The binder covers a surface of endo-chitosanase B from Aspergillus oryzae that is made mostly of loops, rich in glycine, serine and aspartate, together with a few largely acidic strand residues. The binder is a nanobody (VHH) of 121 residues. All structures and outcomes here are computed rather than measured, and real binding may differ.

Target sequence: YDLPDNLKQIYEKHKGKCSKVYQKGFTNGGHSDGKSFEYCGDIEGAIFMHSSAKGGQYTNMDVDCDGANNSAGKCSNDPSGQGVTAFKDEVKKFGIPDLDANLHPYIVFGNEEHSPQFKPQKYGMEPLSVMAVVCNGKLHYGIWGDTNGGTSTGEASLSMAELCFPEEKPDGDHGHDDNDVLYIGFTGKDAVPGKSANWKAKKTEDFEDSIKSIGDKLVAGLKA

Starting binder: EVQLLESGGGLVQPGGSLRLSCAASGFTFSEYRMSWVRQAPGKGPEWVSGIWASGRTTYYADSVKGRFTISRDNSKNTLYLQMNSLRAEDTAVYYCAKAGRPRRGGGSGYRGQGTLVTVSS

Backbone model:
């Protein structure tokens, strides 16, 4: 989708420094940026990923192939793919066995059972809530669909990577290495699409379009 | 450099047991979730089990639940898979895999060379 002016301003404003650091000391999956990754609260009503490296950056996008069909399609070469997401039990209520990385654009957000850790629910994010992703000069919507049981950040489903970076030809083994992706989690129950999302969509764009009205409302409420 | 070395594979009869090990180096093992993935001849890779960095949260594919147990020893940088009640369909090369991705163009990235498990009567 086209990137609205308020998100362009947010992207430029918050890149340099996070003033309200919720938790720091995270990594980007073994890339060489150290422990510079952090969850930032500088946007009211939202939580976003930030890096203090090199005078301020956002995050990368490693491909996550967790969930249903985790070894199918372009996920077939994922050396670490997991057959479940953290919210498998929540999505079963919508008649699917789990999120599908080939189909549902989801973001891995939060880091649990480690020190440091960050639990987005403690800050008002809900499982399966809409997230906004600013990537490749565009806006895309996804779901908070997974969490990390370690210190890694900067991960999204294969389908999200294909939306953001189609020319880079992402697959289970190849993502986007530059730290220029802004992941925004929205707090509050108004971010949760529930049954209104097209969980049984056969195309990524049909799923994304089903959450767009919620996403657009949430993005319109963000202040730079 | 990330290195993962699987061991403990072999030939076993149906109903038998094996314990796989994975020695990890080149990263802070205790900071990453780990998984076991298997690939049967002529088939794509199949996720078997996963474990969070702490070792407390574990996940299993439905095909192995109740028969396989994943564990880790963070003081020894080692991941384990205890496989009980083995069946012919468990025959595969088993790979240890680290969460995270290599940089673009990194090839097979964060898994080892594998250890072969053959379940045959």
């Amino acid at each position: 989708y086209d990137l609205p002016d308020n998100l362009k301003q947010i992207y430029e404003k918050h890149k340099g420094k996070c003033s309200k650091v919720y938790q720091k000391g995270f990594t980007n999956g073994g890339h060489s940026d150290g422990k510079s990754f952090e969850y930032c609260g500088d946007i009211e009503g939202a939580i976003f990923m930030h890096s203090s490296a090199k005078g301020g950056q956002y995050t990368n996008m490693d491909v996550d192939c967790d969930g249903a069909n985790n070894s199918a399609g372009k996920c077939s070469n994922d050396p670490s793919g997991q057959g479940v997401t953290a919210f498998k039990d929540e999505v079963k209520k919508f008649g699917i066995p789990d999120l599908d990385a080939n189909l549902h654009p989801y973001i891995v957000f939060g880091n649990e059972e480690h020190s440091p850790q960050f639990k987005p629910q403690k800050y008002g994010m809900e499982p399966l809530s809409v997230m906004a992703v600013v990537c490749n000069g565009k806006l895309h919507y996804g779901i908070w669909g997974d969490t990390n049981g370690g210190t890694s950040t900067g991960e999204a489903s294969l389908s999200m990577a294909e939306l953001c970076f189609p020319e880079e030809k992402p697959d289970g083994d190849h993502g986007h290495d530059d730290n220029d992706v802004l992941y925004i989690g929205f707090t509050g129950k108004d971010a949760v699409p529930g049954k209104s999302a097209n969980w049984k969509a056969k195309k990524t764009e049909d799923f994304e379009d089903s959450i767009k009205s919620i996403g657009d409302k949430l993005v319109a409420g963000l202040k730079a | 450099e990330v290195q993962l070395l699987e061991s403990g594979g072999g030939l076993v009869q149906p109903g038998g047991s094996l314990r796989l090990s994975c020695a990890a180096s080149g990263f802070t093992f205790s900071e990453y979730r780990m998984s076991w993935v298997r690939q049967a001849p002529g088939k794509g890779p199949e996720w078997v089990s996963g474990i969070w960095a702490s070792g407390r949260t574990t996940y299993y594919a439905d095909s192995v639940k109740g028969r396989f147990t994943i564990s880790r020893d963070n003081s020894k940088n080692t991941l384990y898979l205890q496989m009980n009640s083995l069946r012919a369909e468990d025959t595969a090369v088993y790979y240890c895999a680290k969460a995270g991705r290599p940089r673009r163009g990194g090839g097979s990235g964060y898994r080892g060379q594998g250890t072969l498990v053959t379940v045959s009567s």

Numbering runs sequentially along each chain and follows no antibody scheme. In the starting model, CDR1 reaches target K35, D64, D66 and T151, while CDR2 lies against target E112, E113 and G149. CDR3 meets target H31, D62, D78 and D177, and the framework covers the target loop from P79 to V84. Each candidate is built on the running best, initially the starting binder, and substitutions always refer to the binder.

## Candidate 1: S54N+R104P

Modelling S54N+R104P suggests poorer binding to the target. In the running best, S54 in CDR2 hydrogen bonds to target E113, and the backbone of R104 in CDR3 bonds to target D177. Proline has no backbone NH and restricts loop shape, which could disrupt the second bond. The variant cannot be placed reliably, however, and neither substitution can be singled out. Both are dropped.

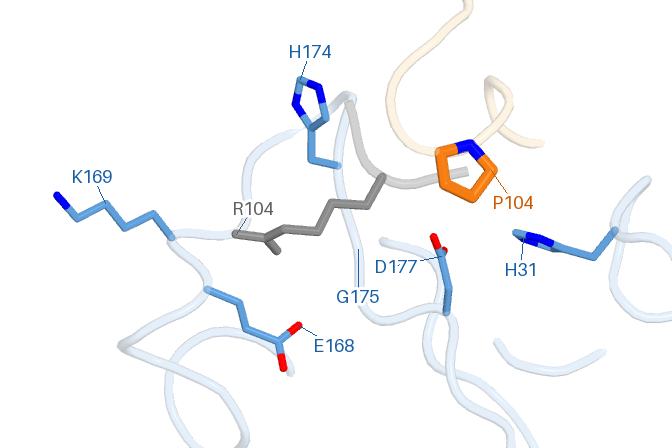
R104P near target E168, H174 and D177, with the old side chain gray, the new one orange and target residues blue. Here and below, any dashes link polar atoms that lie close in one sampled model; the discussion ignores those that don't recur across predictions.

## Candidate 2: T57K+R104H

The T57K+R104H variant is predicted to lose much of its affinity. Binder T57, in CDR2, holds target E113 through both backbone and side chain. Lysine complements that glutamate in charge but may be too long to reproduce the hydrogen bonding, while histidine may disturb CDR3 near target D177. No dependable pose emerges to separate these possibilities, and the starting binder stays.

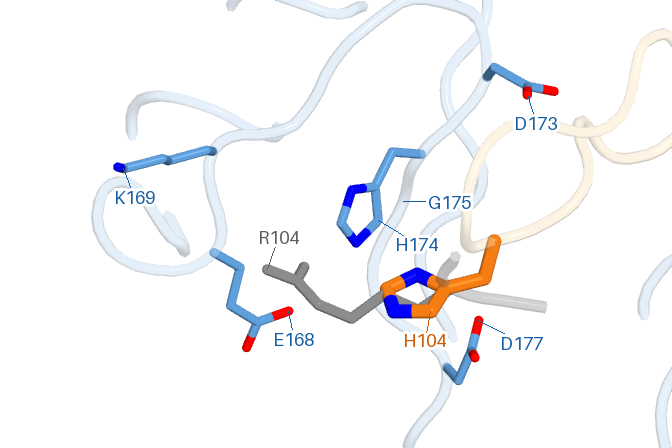
R104H beside target E168, H174, G175 and D177.

## Candidate 3: R33F

R33F gives a binder computed to be far looser than the running best. R33, in CDR1, forms salt bridges with target D64 and D66 and a hydrogen bond with target Q82. The variant's placement is uncertain, but a bulky nonpolar ring would plausibly crowd these aspartates while leaving their charge unpaired. Arginine is retained.

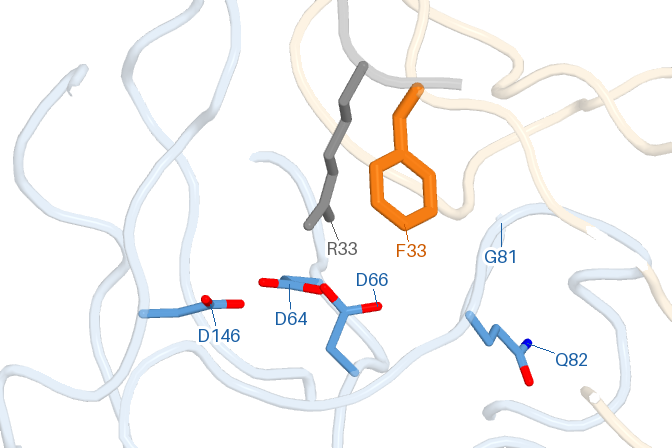
R33F with target D64, D66 and Q82.

## Candidate 4: E31D

With E31D, the modelled association seems to improve. This CDR1 residue keeps its salt bridge to target K35 and its packing and backbone pairing with target T151. It adds a hydrogen bond to target H114 and a further backbone bond to T151. Being one methylene shorter, aspartate apparently fits the same charge more neatly between these loops. E31D is carried forward.

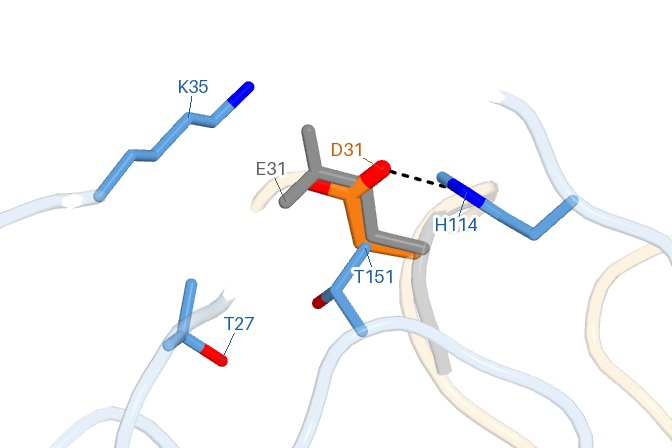
E31D among target T27, K35, H114 and T151.

## Candidate 5: S54N+R56D

After S54N+R56D, the binder is expected to show a large loss in affinity. Both CDR2 positions face target E113, which S54 hydrogen bonds and R56 only grazes. Aspartate could repel that glutamate, and asparagine may fit less well than serine. There is no trustworthy pose to confirm either idea, and the pair is discarded.

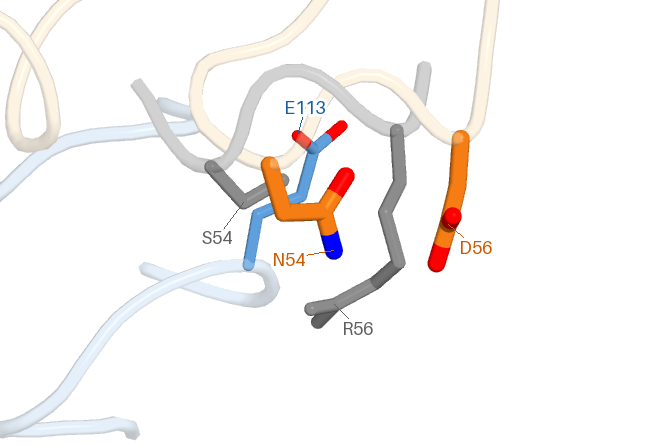
S54N+R56D next to target E113.

## Candidate 6: A99K

Modelling A99K suggests that binding is probably poorer. A99, in CDR3, scarcely reaches target S80, whereas lysine forms a salt bridge with target D66. The binder shifts, though, breaking the salt bridges from binder D31 to target K35 and from binder R33 to target D64. K99 and R33 may be competing for one acidic patch. The running best is unchanged.

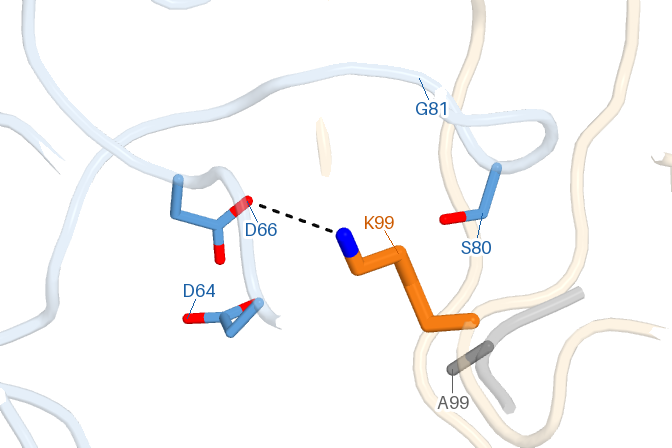
A99K near target D64, D66 and S80.

## Candidate 7: A97K+R101T

The A97K+R101T variant is predicted to gain a great deal of affinity. At the base of CDR3, K97 preserves alanine's contact with target S80 and adds a salt bridge to target D78. Further along, T101 gives up arginine's hydrogen bonds to the target backbone at V63 and G172, but bonds to target H31 and D62 and still rests against V63 and D173. Binder R33 also gains a salt bridge to target E155.

Lysine seems to supply charge where it can pair, while threonine offers a compact polar fit. The two arrive together, so the credit is shared, and both join the running best.

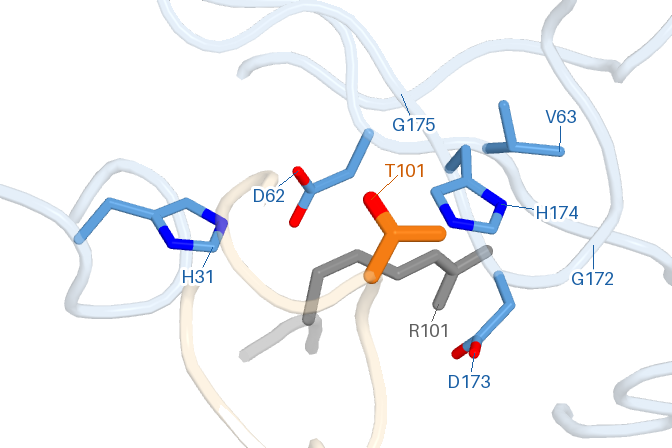
R101T among target H31, D62, V63 and D173.

## Candidate 8: S30D+R33P

S30D+R33P leaves the binder, by prediction, about on par with the running best. In CDR1, position 30 bonds to target H114 through its backbone with either side chain. P33 loses arginine's salt bridges to target D64, D66 and E155, keeping only the contact with target G149. New hydrogen bonds from binder K97 to the target backbone at D78 and P79 may compensate, but the contacts do not fully explain the tolerance. Neither substitution is kept.

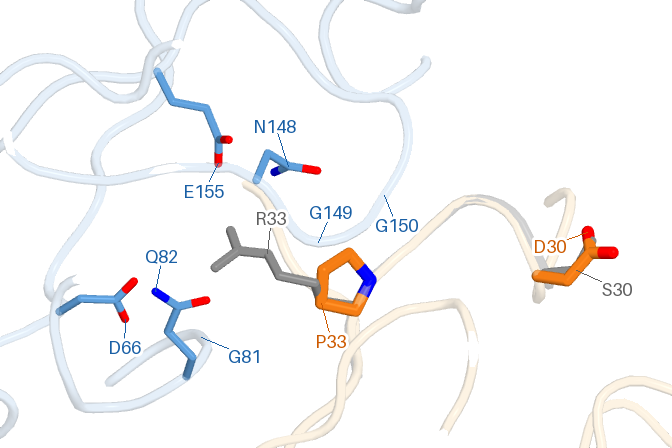
S30D+R33P with target D66, N148, G149 and E155.

## Candidate 9: D31E+T101R

With D31E+T101R, the computed association seems to deteriorate sharply. These reversions leave A97K as the only difference from the starting binder, and no reliable pose results. The longer side chains may upset the close hydrogen bonds of binder D31 with target H114 and binder T101 with target D62. K97 alone appears unable to sustain the earlier gains, so D31 and T101 stay.

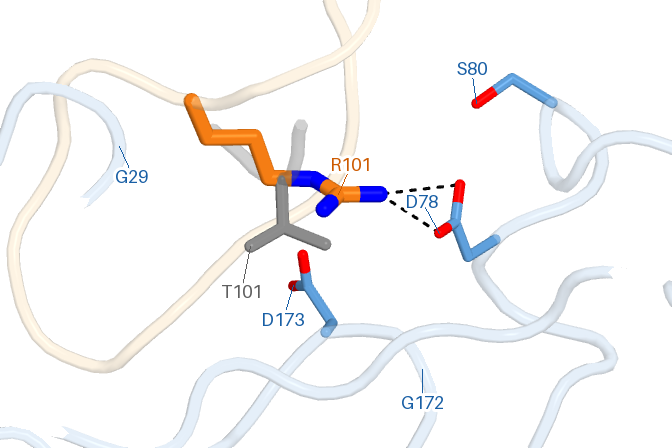
T101R near target D78, S80, G172 and D173, with the old binder laid onto the new pose.

## Candidate 10: A99K

After A99K, now alongside K97 and T101, the binder is expected to show roughly equal affinity to the running best. Alanine has no stable contact here. Lysine makes a salt bridge to target D64 while binder R33 loses its own bridge to that residue, which looks like an exchange of partners without net benefit. The substitution is not adopted.

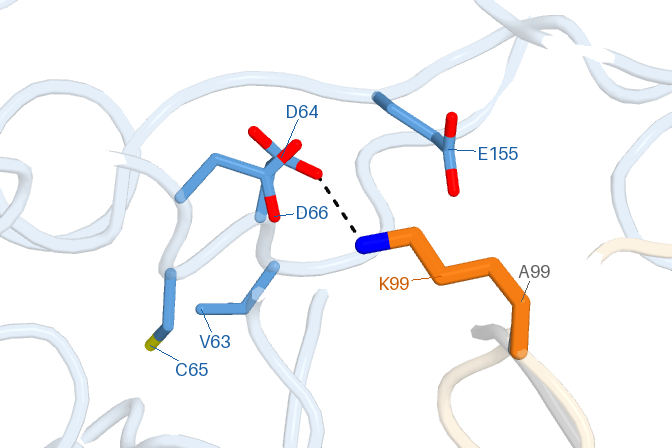
A99K facing target D64, D66 and E155.

## Candidate 11: T101R

Modelling T101R alone suggests much poorer binding. Arginine forms salt bridges with target D62 and D177, but threonine's hydrogen bond to target H31 and its packing against target V63 and D173 disappear. Binder Y32 also loses contacts with target T27 and G29. In this setting, a compact fit seems to matter more than additional charge pairs, and threonine remains.

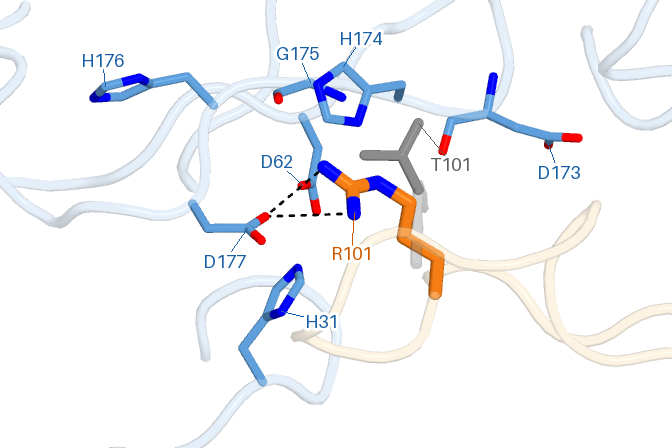
T101R among target H31, D62, H174 and D177.

## Candidate 12: W52S

The W52S variant is predicted to lose affinity heavily. W52, in CDR2, lies against target E112, E113 and G149 and hydrogen bonds to target Q82. Serine is too small to span these loops, so lost packing is the likely cause, although the variant has no well-defined pose. Tryptophan stays.

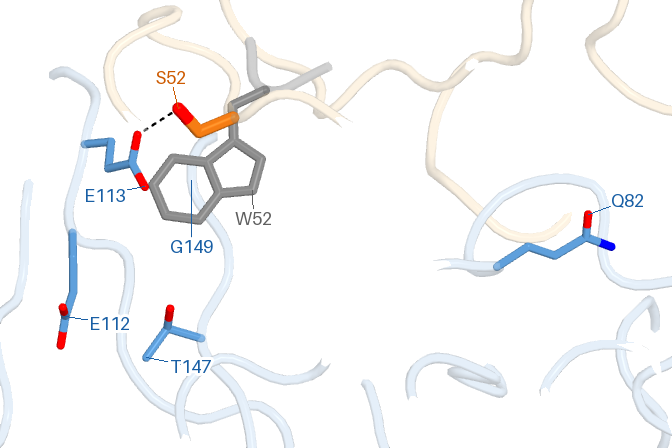
W52S with target Q82, E112, E113 and G149.

## Candidate 13: G100R

G100R yields a binder expected to be much looser than the running best. G100, in CDR3, only brushes target D62, and arginine adds a salt bridge to target D173. Meanwhile binder D31 loses a backbone bond to target T151, and binder Y32 loses target T27 and G29. Glycine may permit a loop shape that lets CDR1 sit closely, and it is retained.

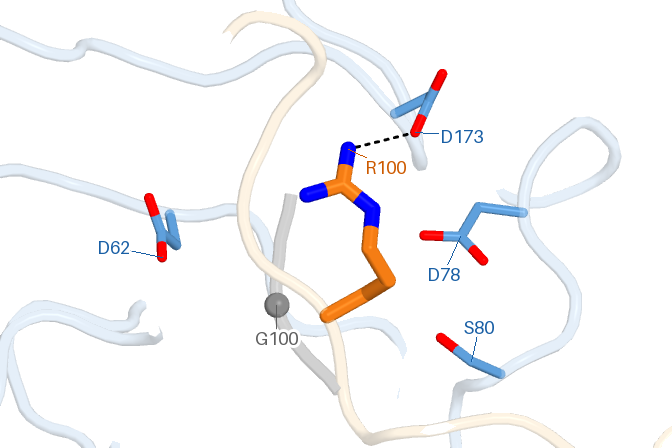
G100R near target D62, D78, S80 and D173.

## Candidate 14: R33P+A99K

With R33P+A99K, the modelled association seems to improve. K99 goes from alanine's lack of steady contact to salt bridges with target D64, D66 and E155, exactly those that R33 gives up. P33 stays against target G149.

A99K alone is neutral on this same background, as is R33P paired with S30D, so the benefit appears to depend on the combination. Removing arginine plausibly frees the whole acidic cluster for lysine. Both substitutions enter the running best.

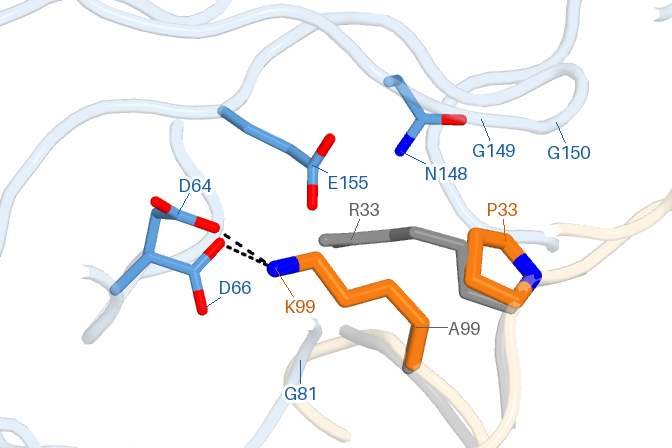
R33P+A99K with target D64, D66, G149 and E155.

## Candidate 15: K98L+S108Y

After K98L+S108Y, the binder is predicted to show a loss in affinity. In CDR3, position 98 makes only a glancing contact before and after, while tyrosine lies against target G29 and G30, where serine has no steady partner. The binder moves, and its K99 loses the salt bridge to target D64. The added packing may not repay that displacement, though either substitution could be responsible. Both are dropped.

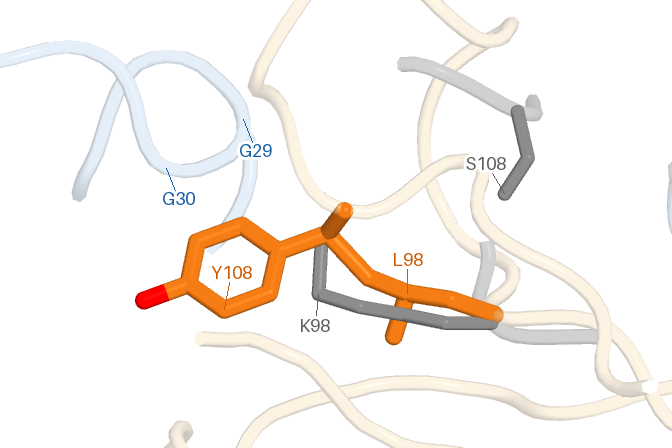
K98L+S108Y beside target G29 and G30, with the old binder laid onto the new pose.

## Candidate 16: T101R+G106D

Modelling T101R+G106D suggests poorer binding. Arginine gains a hydrogen bond to the backbone of target G172 but loses threonine's contacts with target H31 and H174. Position 106, also in CDR3, has no lasting contact as either residue. The result agrees with T101R alone, although extra negative charge near an acidic target could contribute. The running best stands.

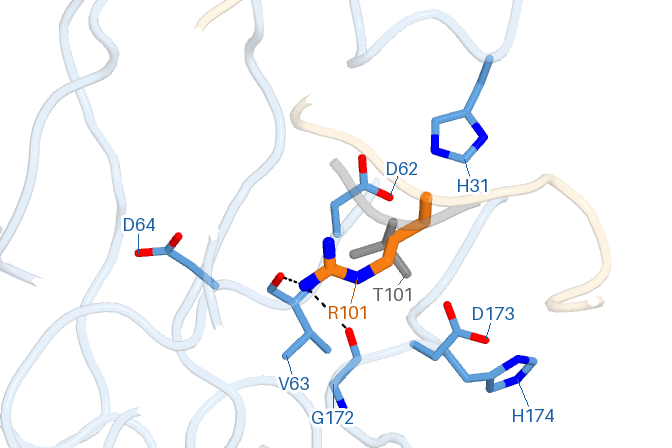
T101R among target H31, D62, V63, G172 and D173.

## Candidate 17: S35N+R56K

The S35N+R56K variant is expected to lose affinity. In CDR1, asparagine turns serine's faint contact with target S80 into packing and a bond to its backbone, while binder W47 loses its bond to the backbone of target G81. Binder position 56 stays positive and only skims target E113. With several contacts gained, the interface does not clearly explain the decline. Neither substitution is kept.

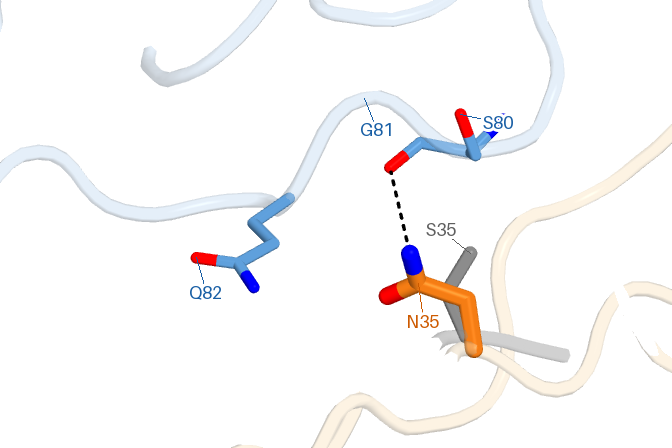
S35N beside target S80, G81 and Q82.

## The resulting design

The best design overall is candidate 14, which carries E31D+R33P+A97K+A99K+R101T. It is predicted to bind far better than the starting binder, and its interface is modelled with confidence.

Final binder: EVQLLESGGGLVQPGGSLRLSCAASGFTFSDYPMSWVRQAPGKGPEWVSGIWASGRTTYYADSVKGRFTISRDNSKNTLYLQMNSLRAEDTAVYYCKKKGTPRRGGGSGYRGQGTLVTVSS

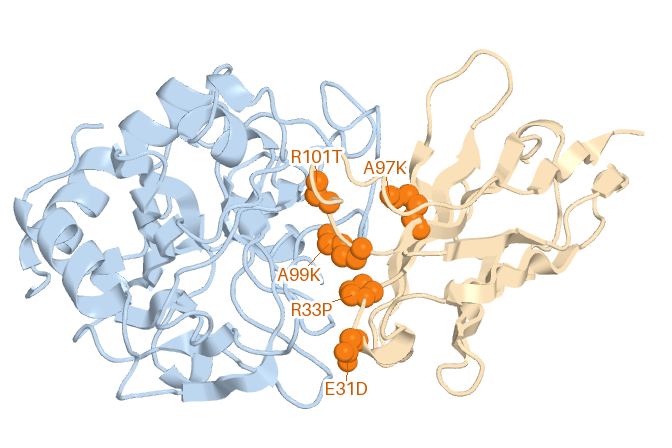
The whole final complex, with the target pale blue, the binder pale orange and side chains that differ from the start as orange spheres.

## What the target wants

The predictions favor well-placed positive charge: binder K99 in the target cluster of D64, D66 and E155, with compact P33 beside it, and binder K97 against target D78. They also favor short polar side chains where hydrogen bonding is close, with aspartate at binder position 31 facing target K35, H114 and T151, and threonine at 101 facing target H31, D62 and V63.

A broad aromatic side chain is favored at binder position 52, supported by S54 and T57 bonding to target E113. Binder W47 and Y59 cover the target loop around Q82 but are untested, and binder R104, near target D177, is changed only in pairs, each of which fares worse.

The predictions argue against serine at binder position 52, phenylalanine at 33 and arginine at 100 or 101, and more tentatively against an acid near target E113. Positive side chains at both 33 and 99 bring no benefit. Even on this acidic surface, a new salt bridge seems to help only when the surrounding loops can keep their fit.